The target was aspartate 1-decarboxylase, the bacterial enzyme that makes β-alanine, and the binder was a nanobody.

Target sequence: MKIEVLKSKLQQVNVTEANLAYRGSITIDEDLMDEADMHEWELVHVNNATNGTRLITYILKGRRGSGEILMNGGAALHAKKGDKIHILSFCSIKKSKAKSHEPIIILTDDFNKVIGKKRQVKNEKISINN

Starting nanobody: QVQLQESGGGLVQAGSSLRLACAATGSTFNILVMGWYRQAPGKQRGMVAIIQDDGKTKYADSVKGRFTISRDNAKNTVYLQMNSLKPEDTATYYCHAVREVLIGGDYTWEKYWGQGTQVTVSS

Predicted structure:
Amino acid sequence: MKIEVLKSKLQQVNVTEANLAYRGSITIDEDLMDEADMHEWELVHVNNATNGTRLITYILKGRRGSGEILMNGGAALHAKKGDKIHILSFCSIKKSKAKSHEPIIILTDDFNKVIGKKRQVKNEKISINN
Amino acid sequence: QVQLQESGGGLVQAGSSLRLACAATGSTFNILVMGWYRQAPGKQRGMVAIIQDDGKTKYADSVKGRFTISRDNAKNTVYLQMNSLKPEDTATYYCHAVREVLIGGDYTWEKYWGQGTQVTVSS
């Protein structure tokens, strides 16, 4: 039996442009794609942390090093420049592998450049600020 | 919530050294990443060096081997030792920090910037 699990997440990245004139997709800086193990045409979920909307679309390869995150076509109806979004990629694994599965979580700066990557999540240094 | 204050900038000759410091105050619990960015006139702000709370570092290629980032977690302070300075290192240097917080039951990352300190390297 296989289950769908989080493969990788670009968390709290900034939308750099929204363009209705294109077919529905999300263009992602190739550096981010490499760090997150994401590929052109790969299906992703986009959760808009600014406005609460969610959509499913596919990736188009963006200019390497640009920091660009472009919401194209139908995706642009759900976001505008400056919105914070989460981009989630999923994979299918055997249920028996679930306990050892380690998703990739990418931390970026305000310019959508990678500044951290979490892959070992058991006993992760995530603290609660009370 | 977090305030970042840079110090140590100035005017120096090429080949000289400077040490920048950035102190974090306020709600400083759980700062995951601290670092330095720089911006020259007409250029985008870019990463110079970052250091995670576990000591792992990353440097821009242009400064690797010349600059060293370090962090004192007890003082919530990050340092940038800048050796063998070149005129192209002239820029405003900004401190950056990322703090992880729980808001409404969700983990989120808060990102902070200092006001900047000027470094000018004359030939």
């Amino acid at each position: 039996m296989k289950i769908e699990v989080l493969k990788s997440k670009l968390q709290q990245v900034n939308v750099t442009e929204a363009n209705l004139a294109y077919r529905g997709s999300i263009t992602i800086d190739e550096d981010l794609m490499d760090e997150a193990d994401m590929h052109e045409w790969e299906l992703v979920h986009v959760n808009n942390a600014t406005n609460g909307t969610r959509l499913i679309t596919y990736i188009l390869k963006g200019r390497r090093g640009s920091g660009e995150i472009l919401m194209n076509g139908g995706a642009a109806l759900h976001a505008k420049k400056g919105d914070k979004i989460h981009i989630l990629s999923f994979c299918s694994i055997k249920k028996s592998k679930a306990k050892s599965h380690e998703p990739i979580i990418i931390l970026t700066d305000d310019f959508n450049k990678v500044i951290g990557k979490k892959r070992q999540v058991k006993n992760e240094k995530i603290s609660i600020n009370n | 919530q977090v305030q970042l204050q840079e110090s140590g900038g100035g005017l120096v000759q090429a080949g000289s050294s400077l040490r920048l410091a950035c102190a974090a105050t306020g709600s400083t619990f759980n700062i995951l990443v601290m670092g330095w960015y720089r911006q020259a006139p007409g250029k985008q702000r870019g990463m110079v060096a970052i250091i995670q709370d576990d000591g792992k570092t990353k440097y821009a290629d242009s400064v690797k081997g010349r600059f060293t980032i370090s962090r004192d977690n007890a003082k919530n302070t990050v340092y940038l030792q800048m050796n063998s300075l070149k005129p192209e290192d002239t820029a405003t240097y900004y401190c950056h920090a990322v703090r992880e917080v729980l808001i409404g039951g969700d983990y989120t990352w808060e990102k902070y910037w200092g006001q900047g300190t000027q470094v000018t390297v004359s030939s």

The site comprised strands and loops, around the target's Lys9 to Gln12, His86 and Leu107 to Arg119. Numbering runs sequentially along each chain, with no antibody scheme. All structures and outcomes here are model predictions, unverified by experiment. Each step altered the parent, meaning the best design so far.

## Step 1: Asp54→Phe

The binder's Asp54, in CDR2, had no lasting contact with the target. The Phe variant's predicted binding was on par with the parent's, so the parent stayed. Phe54 found no partner either, although the pose moved and the binder's Gln52 gained a hydrogen bond to the backbone of target Ile115.

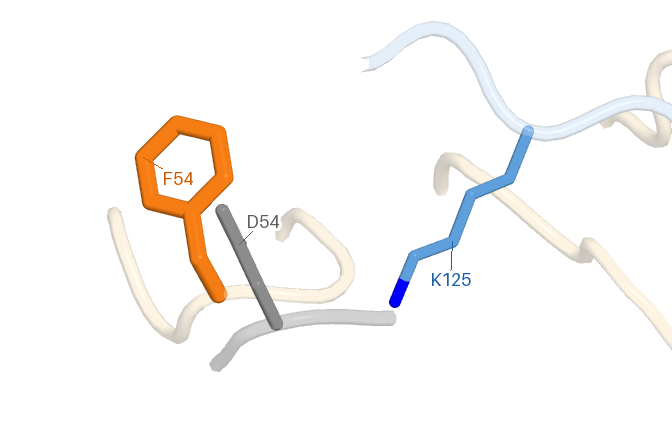
Asp54→Phe with target Lys125, showing the old side chain in gray, the new in orange and target residues in blue. Throughout, dashed lines are the polar contacts of just the one model drawn; the text goes by what most predictions agree on, which may be fewer bonds.

## Step 2: Ile50→Asp

Ile50, in CDR2, rested against target Ile115. Asp made for a worse predicted binder and was dropped. It only grazed Ile115, the nanobody shifted, and binder Glu100 lost its salt bridge to target Lys118. A short, charged side chain was probably a poor partner for this hydrophobic spot.

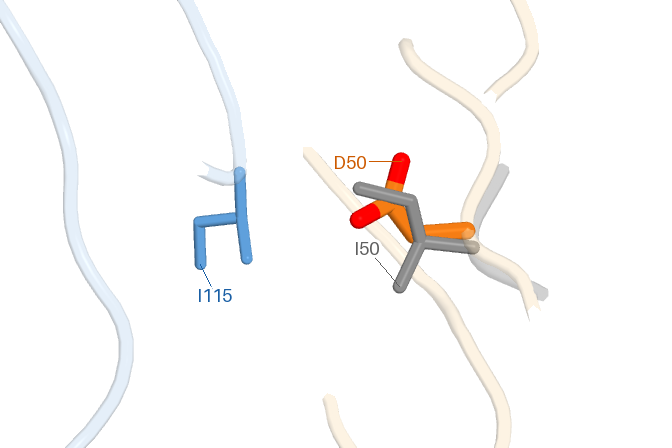
Ile50→Asp with target Ile115.

## Step 3: Tyr107→His

The binder's Tyr107, in CDR3, lay against target Ile126. With His in place, the design appeared to match the parent in the model and was not kept. In an altered pose, the backbone of His107 hydrogen-bonded to target Gln11, perhaps offsetting the lost packing.

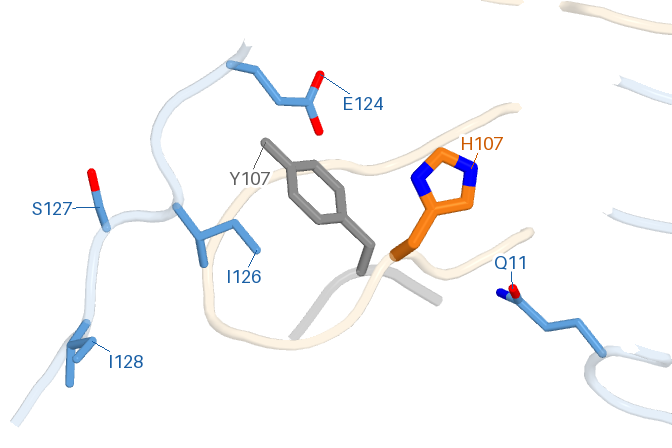
Tyr107→His with target Gln11, Glu124, Ile126, Ser127 and Ile128.

## Step 4: Asn30→Ser

Asn30, in CDR1, had no regular partner on the target. Ser seemed to leave predicted affinity where it was, and the parent stood. The smaller polar residue was equally unengaged, so there was probably little to gain or lose.

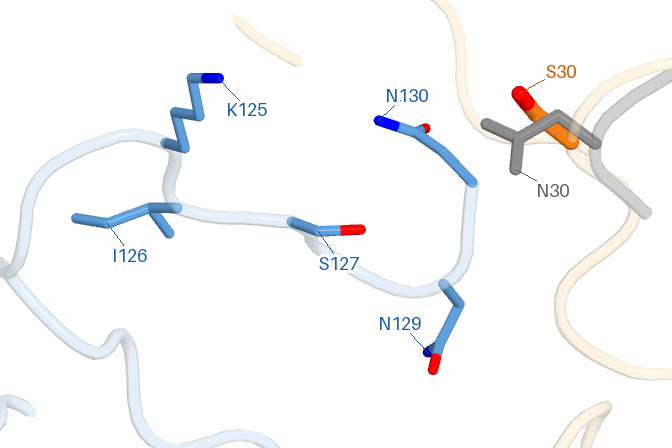
Asn30→Ser with target Lys125, Ile126, Ser127, Asn129 and Asn130.

## Step 5: Leu102→Asp

Leu102, in CDR3, brushed Ile128 and Asn129 at the target's C-terminus. The model returned unaltered binding for Asp, which was set aside. Those glancing contacts disappeared, suggesting that they had contributed little.

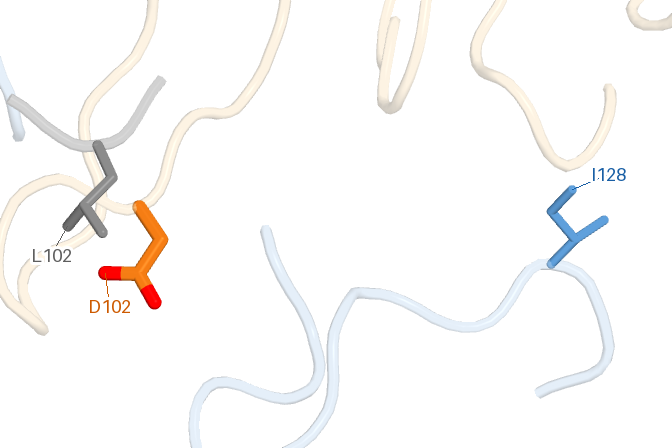
Leu102→Asp with target Ile128.

## Step 6: Arg99→Val

Arg99, in CDR3, did not consistently reach the target. The Val variant was computed to bind about as well as the parent and was not adopted. Val99 made no lasting contact either, but the pose changed.

Binder Val33 settled against target Ile115, and binder Asp53 replaced Glu100 as the salt-bridge partner of target Lys118. Binder Val98 and Trp109 lost their packing with target Leu107 and Ile106, respectively. The gains and losses may have cancelled.

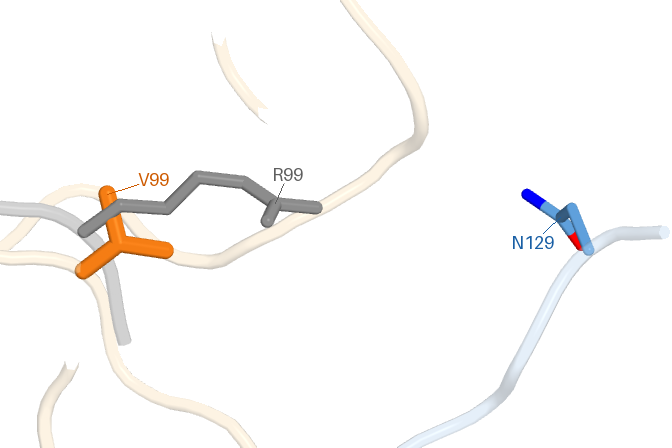
Arg99→Val with target Asn129.

## Step 7: Asn30→Pro

The binder's unengaged Asn30 was next replaced with Pro. This made for an unchanged binder in the prediction, so Asn stayed. Pro also remained free of the target, and CDR1 apparently tolerated its backbone restriction here.

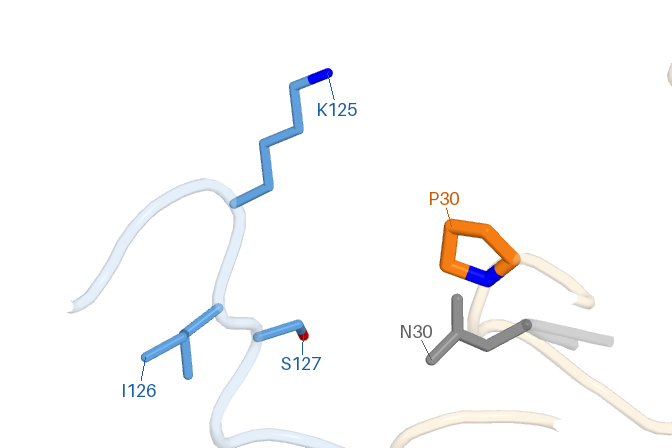
Asn30→Pro with target Lys125, Ile126 and Ser127.

## Step 8: Phe29→Leu

Phe29, in CDR1, had no persistent target contact. With Leu in place, modelled binding matched that of the parent, which was retained. Leu29 just reached target Ser127, presumably too lightly to matter.

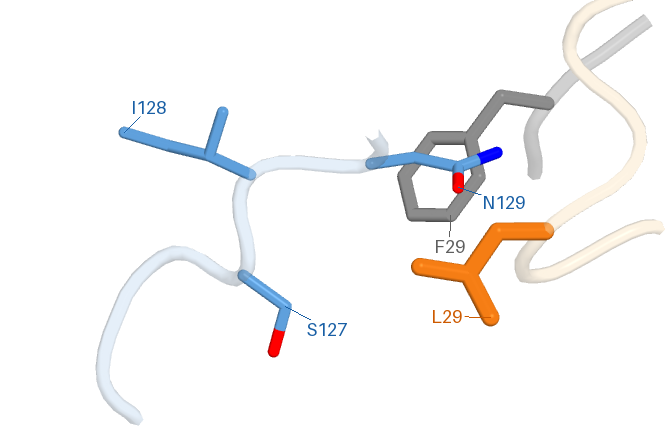
Phe29→Leu with target Ser127, Ile128 and Asn129.

## Step 9: Thr108→Ser

The binder's Thr108, in CDR3, hydrogen-bonded to target Gln12. Ser left expected affinity about the same and was not carried forward. Despite keeping a hydroxyl, it lost the bond and only skimmed target Gln11 and Gln12, so that bond was probably dispensable.

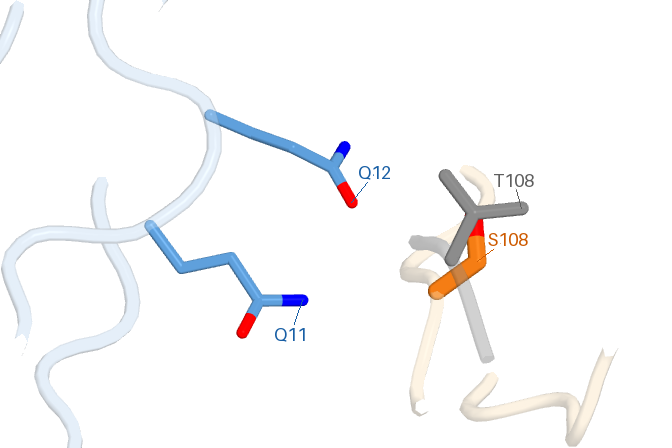
Thr108→Ser in the binder, with target Gln11 and Gln12.

## Step 10: Leu32→Asp

Leu32, in CDR1, lightly touched target Lys118. The model predicted impaired binding for Asp, and the substitution was discarded.

Asp32 did lie against Lys118 and form a salt bridge with it. As the pose shifted, binder Tyr107 also hydrogen-bonded to the backbone of target Lys122, and binder Trp109 gained packing with target Gln12 but lost it with Ile105 and Ile106. The new pairing may not have repaid the rearrangement and the cost of stripping water from a carboxylate.

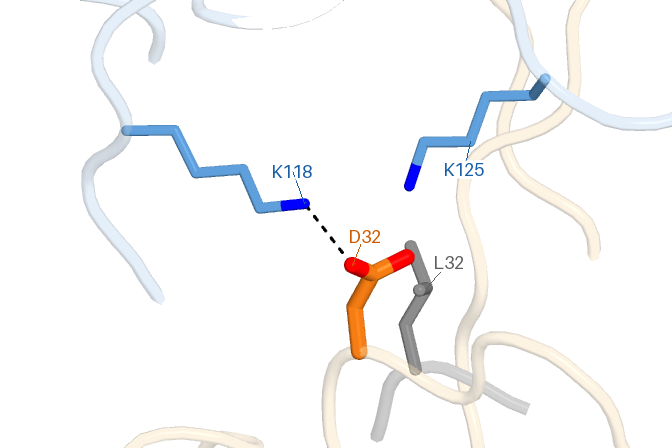
Leu32→Asp with target Lys118 and Lys125.

## Step 11: Val33→Met

Val33, in CDR1, grazed target Leu107 and Ile115. The Met variant's predicted binding was weaker than the parent's, so Val stayed. Met33 touched the same residues just as lightly, and the contacts did not explain the loss.

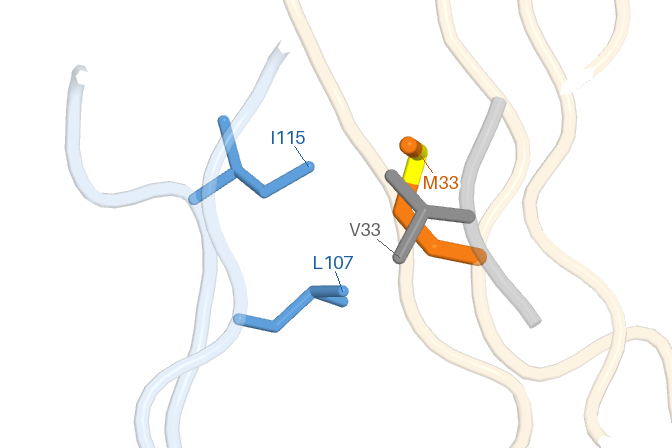
Val33→Met with target Leu107 and Ile115.

## Step 12: Trp109→Asn

The binder's Trp109, in CDR3, lay across target Gln11, Ile105, Ile106 and Leu107, with its backbone hydrogen-bonded to Gln12. Asn made for a better predicted binder, and this design became the parent.

Asn109 kept the backbone bond but gave up the ring's packing, and the nanobody repositioned. Binder Leu32 took over from Val98 against target Leu107, while binder Val33 and Gln52 closed onto target Ile115 and Gly116, respectively. The bulky indole, for all its contacts, may have prevented CDR1 and CDR2 from seating closely.

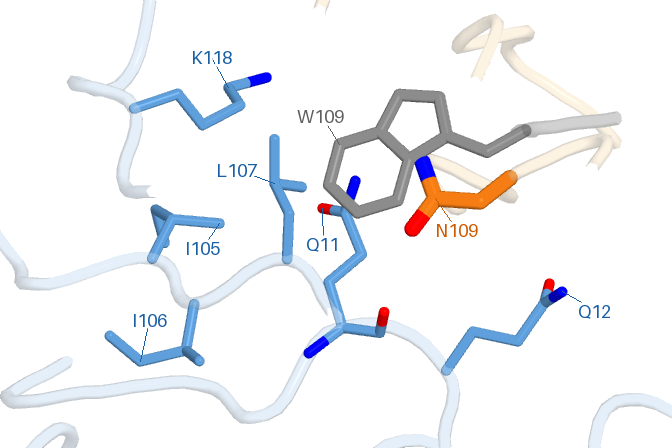
Trp109→Asn with target Gln11, Gln12, Ile105, Ile106, Leu107 and Lys118.

## Step 13: Tyr107→Phe

In the new parent, binder Tyr107 made only glancing contacts with target Lys9, Gln11, His86, Lys118 and Gln120. With Phe in place, the design appeared to match the parent's computed binding and was not kept. Phe107 leaned on target Ile126, and binder Asn109 gained packing with target Gln12. Taken with the earlier His variant, this suggested a position tolerant of different rings.

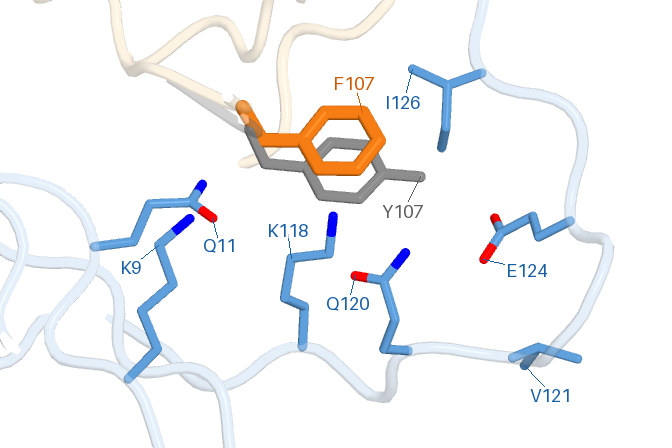
Tyr107→Phe with target Lys9, Gln11, Lys118, Gln120, Val121, Glu124 and Ile126.

## Step 14: Lys111→His

The binder's Lys111, in CDR3, hydrogen-bonded to the backbone of target Gln12, Thr108 and Asp109, and lay against Asp110. His left predicted affinity higher and was carried forward with Asn109.

His111 gave up those hydrogen bonds and nestled against target Asp109 and Asp110. Binder His96 also met Asp109, binder Asn109 hydrogen-bonded to the backbone of target Gln11, and binder Asp54 formed a salt bridge with target Arg119. A compact ring may have fitted this acidic turn better than a long, flexible lysine, though the gain could also have come from the contacts made elsewhere.

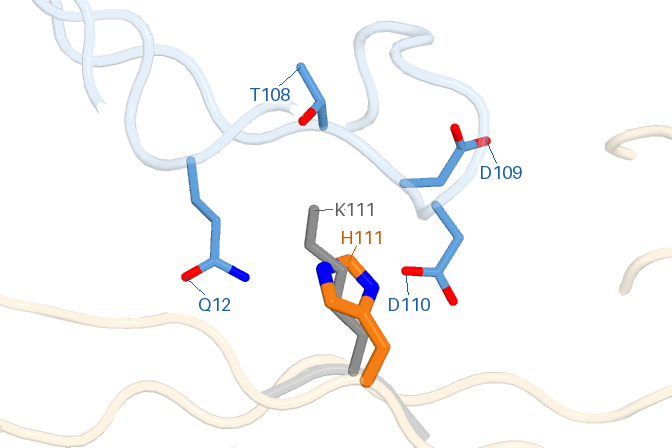
Lys111→His with target Gln12, Thr108, Asp109 and Asp110.

## Step 15: Asp54→Phe

The binder's Asp54 was now salt-bridged to target Arg119. The model predicted improved binding for Phe, which was kept. Phe54 lay against Arg119, and an aromatic face along an arginine can offer more than an exposed salt bridge. The same substitution had been neutral in step 1, probably because position 54 did not then engage Arg119.

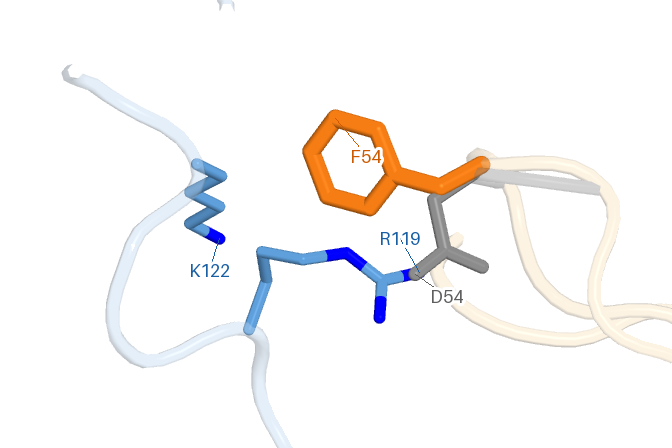
Asp54→Phe with target Arg119 and Lys122.

## What the target wanted

The best design carried Asp54→Phe/Trp109→Asn/Lys111→His. It was predicted to bind far better than the starting nanobody, through a confidently modelled interface.

Final nanobody: QVQLQESGGGLVQAGSSLRLACAATGSTFNILVMGWYRQAPGKQRGMVAIIQDFGKTKYADSVKGRFTISRDNAKNTVYLQMNSLKPEDTATYYCHAVREVLIGGDYTNEHYWGQGTQVTVSS

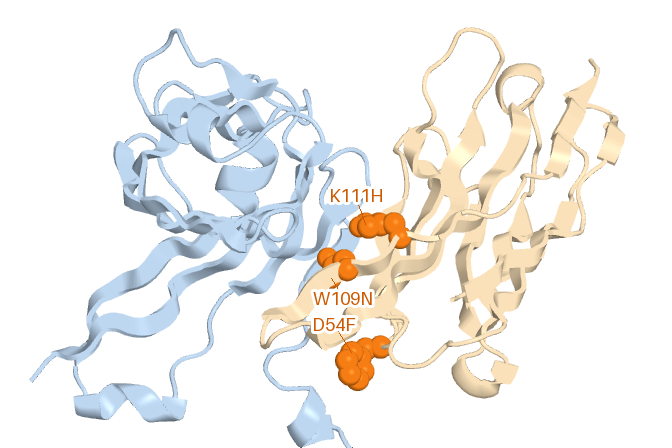
The final complex, with the target in pale blue, the binder in pale orange and the side chains that differ from the start as orange spheres.

The predictions favored modest hydrophobic side chains, the binder's Leu32, Val33 and Ile50, over target Leu107 and Ile115. They preferred a small polar Asn at binder position 109 beside target Gln11 and Gln12, His at 111 against the acidic turn, and Phe at 54 once Arg119 was within reach.

Other final contacts were not tested by substitution. The binder's framework residues Tyr37, Arg45 and Trp113 surrounded target Phe111, with Tyr37 and Trp113 hydrogen-bonding to Asp109 and Asp110, respectively. Binder Gln52 and Lys58 bonded to the target backbone at Lys117 and Val114, and the acidic Glu100 and Asp106 paired with target Lys118 and Lys9.

The predictions argued against Asp at binder positions 32 or 50, Met at 33 and the bulk of Trp at 109, while the substitutions tried at 29, 30, 99, 102, 107 and 108 made little difference. Overall, they seemed to reward close seating across the whole site more than any single salt bridge or hydrogen bond.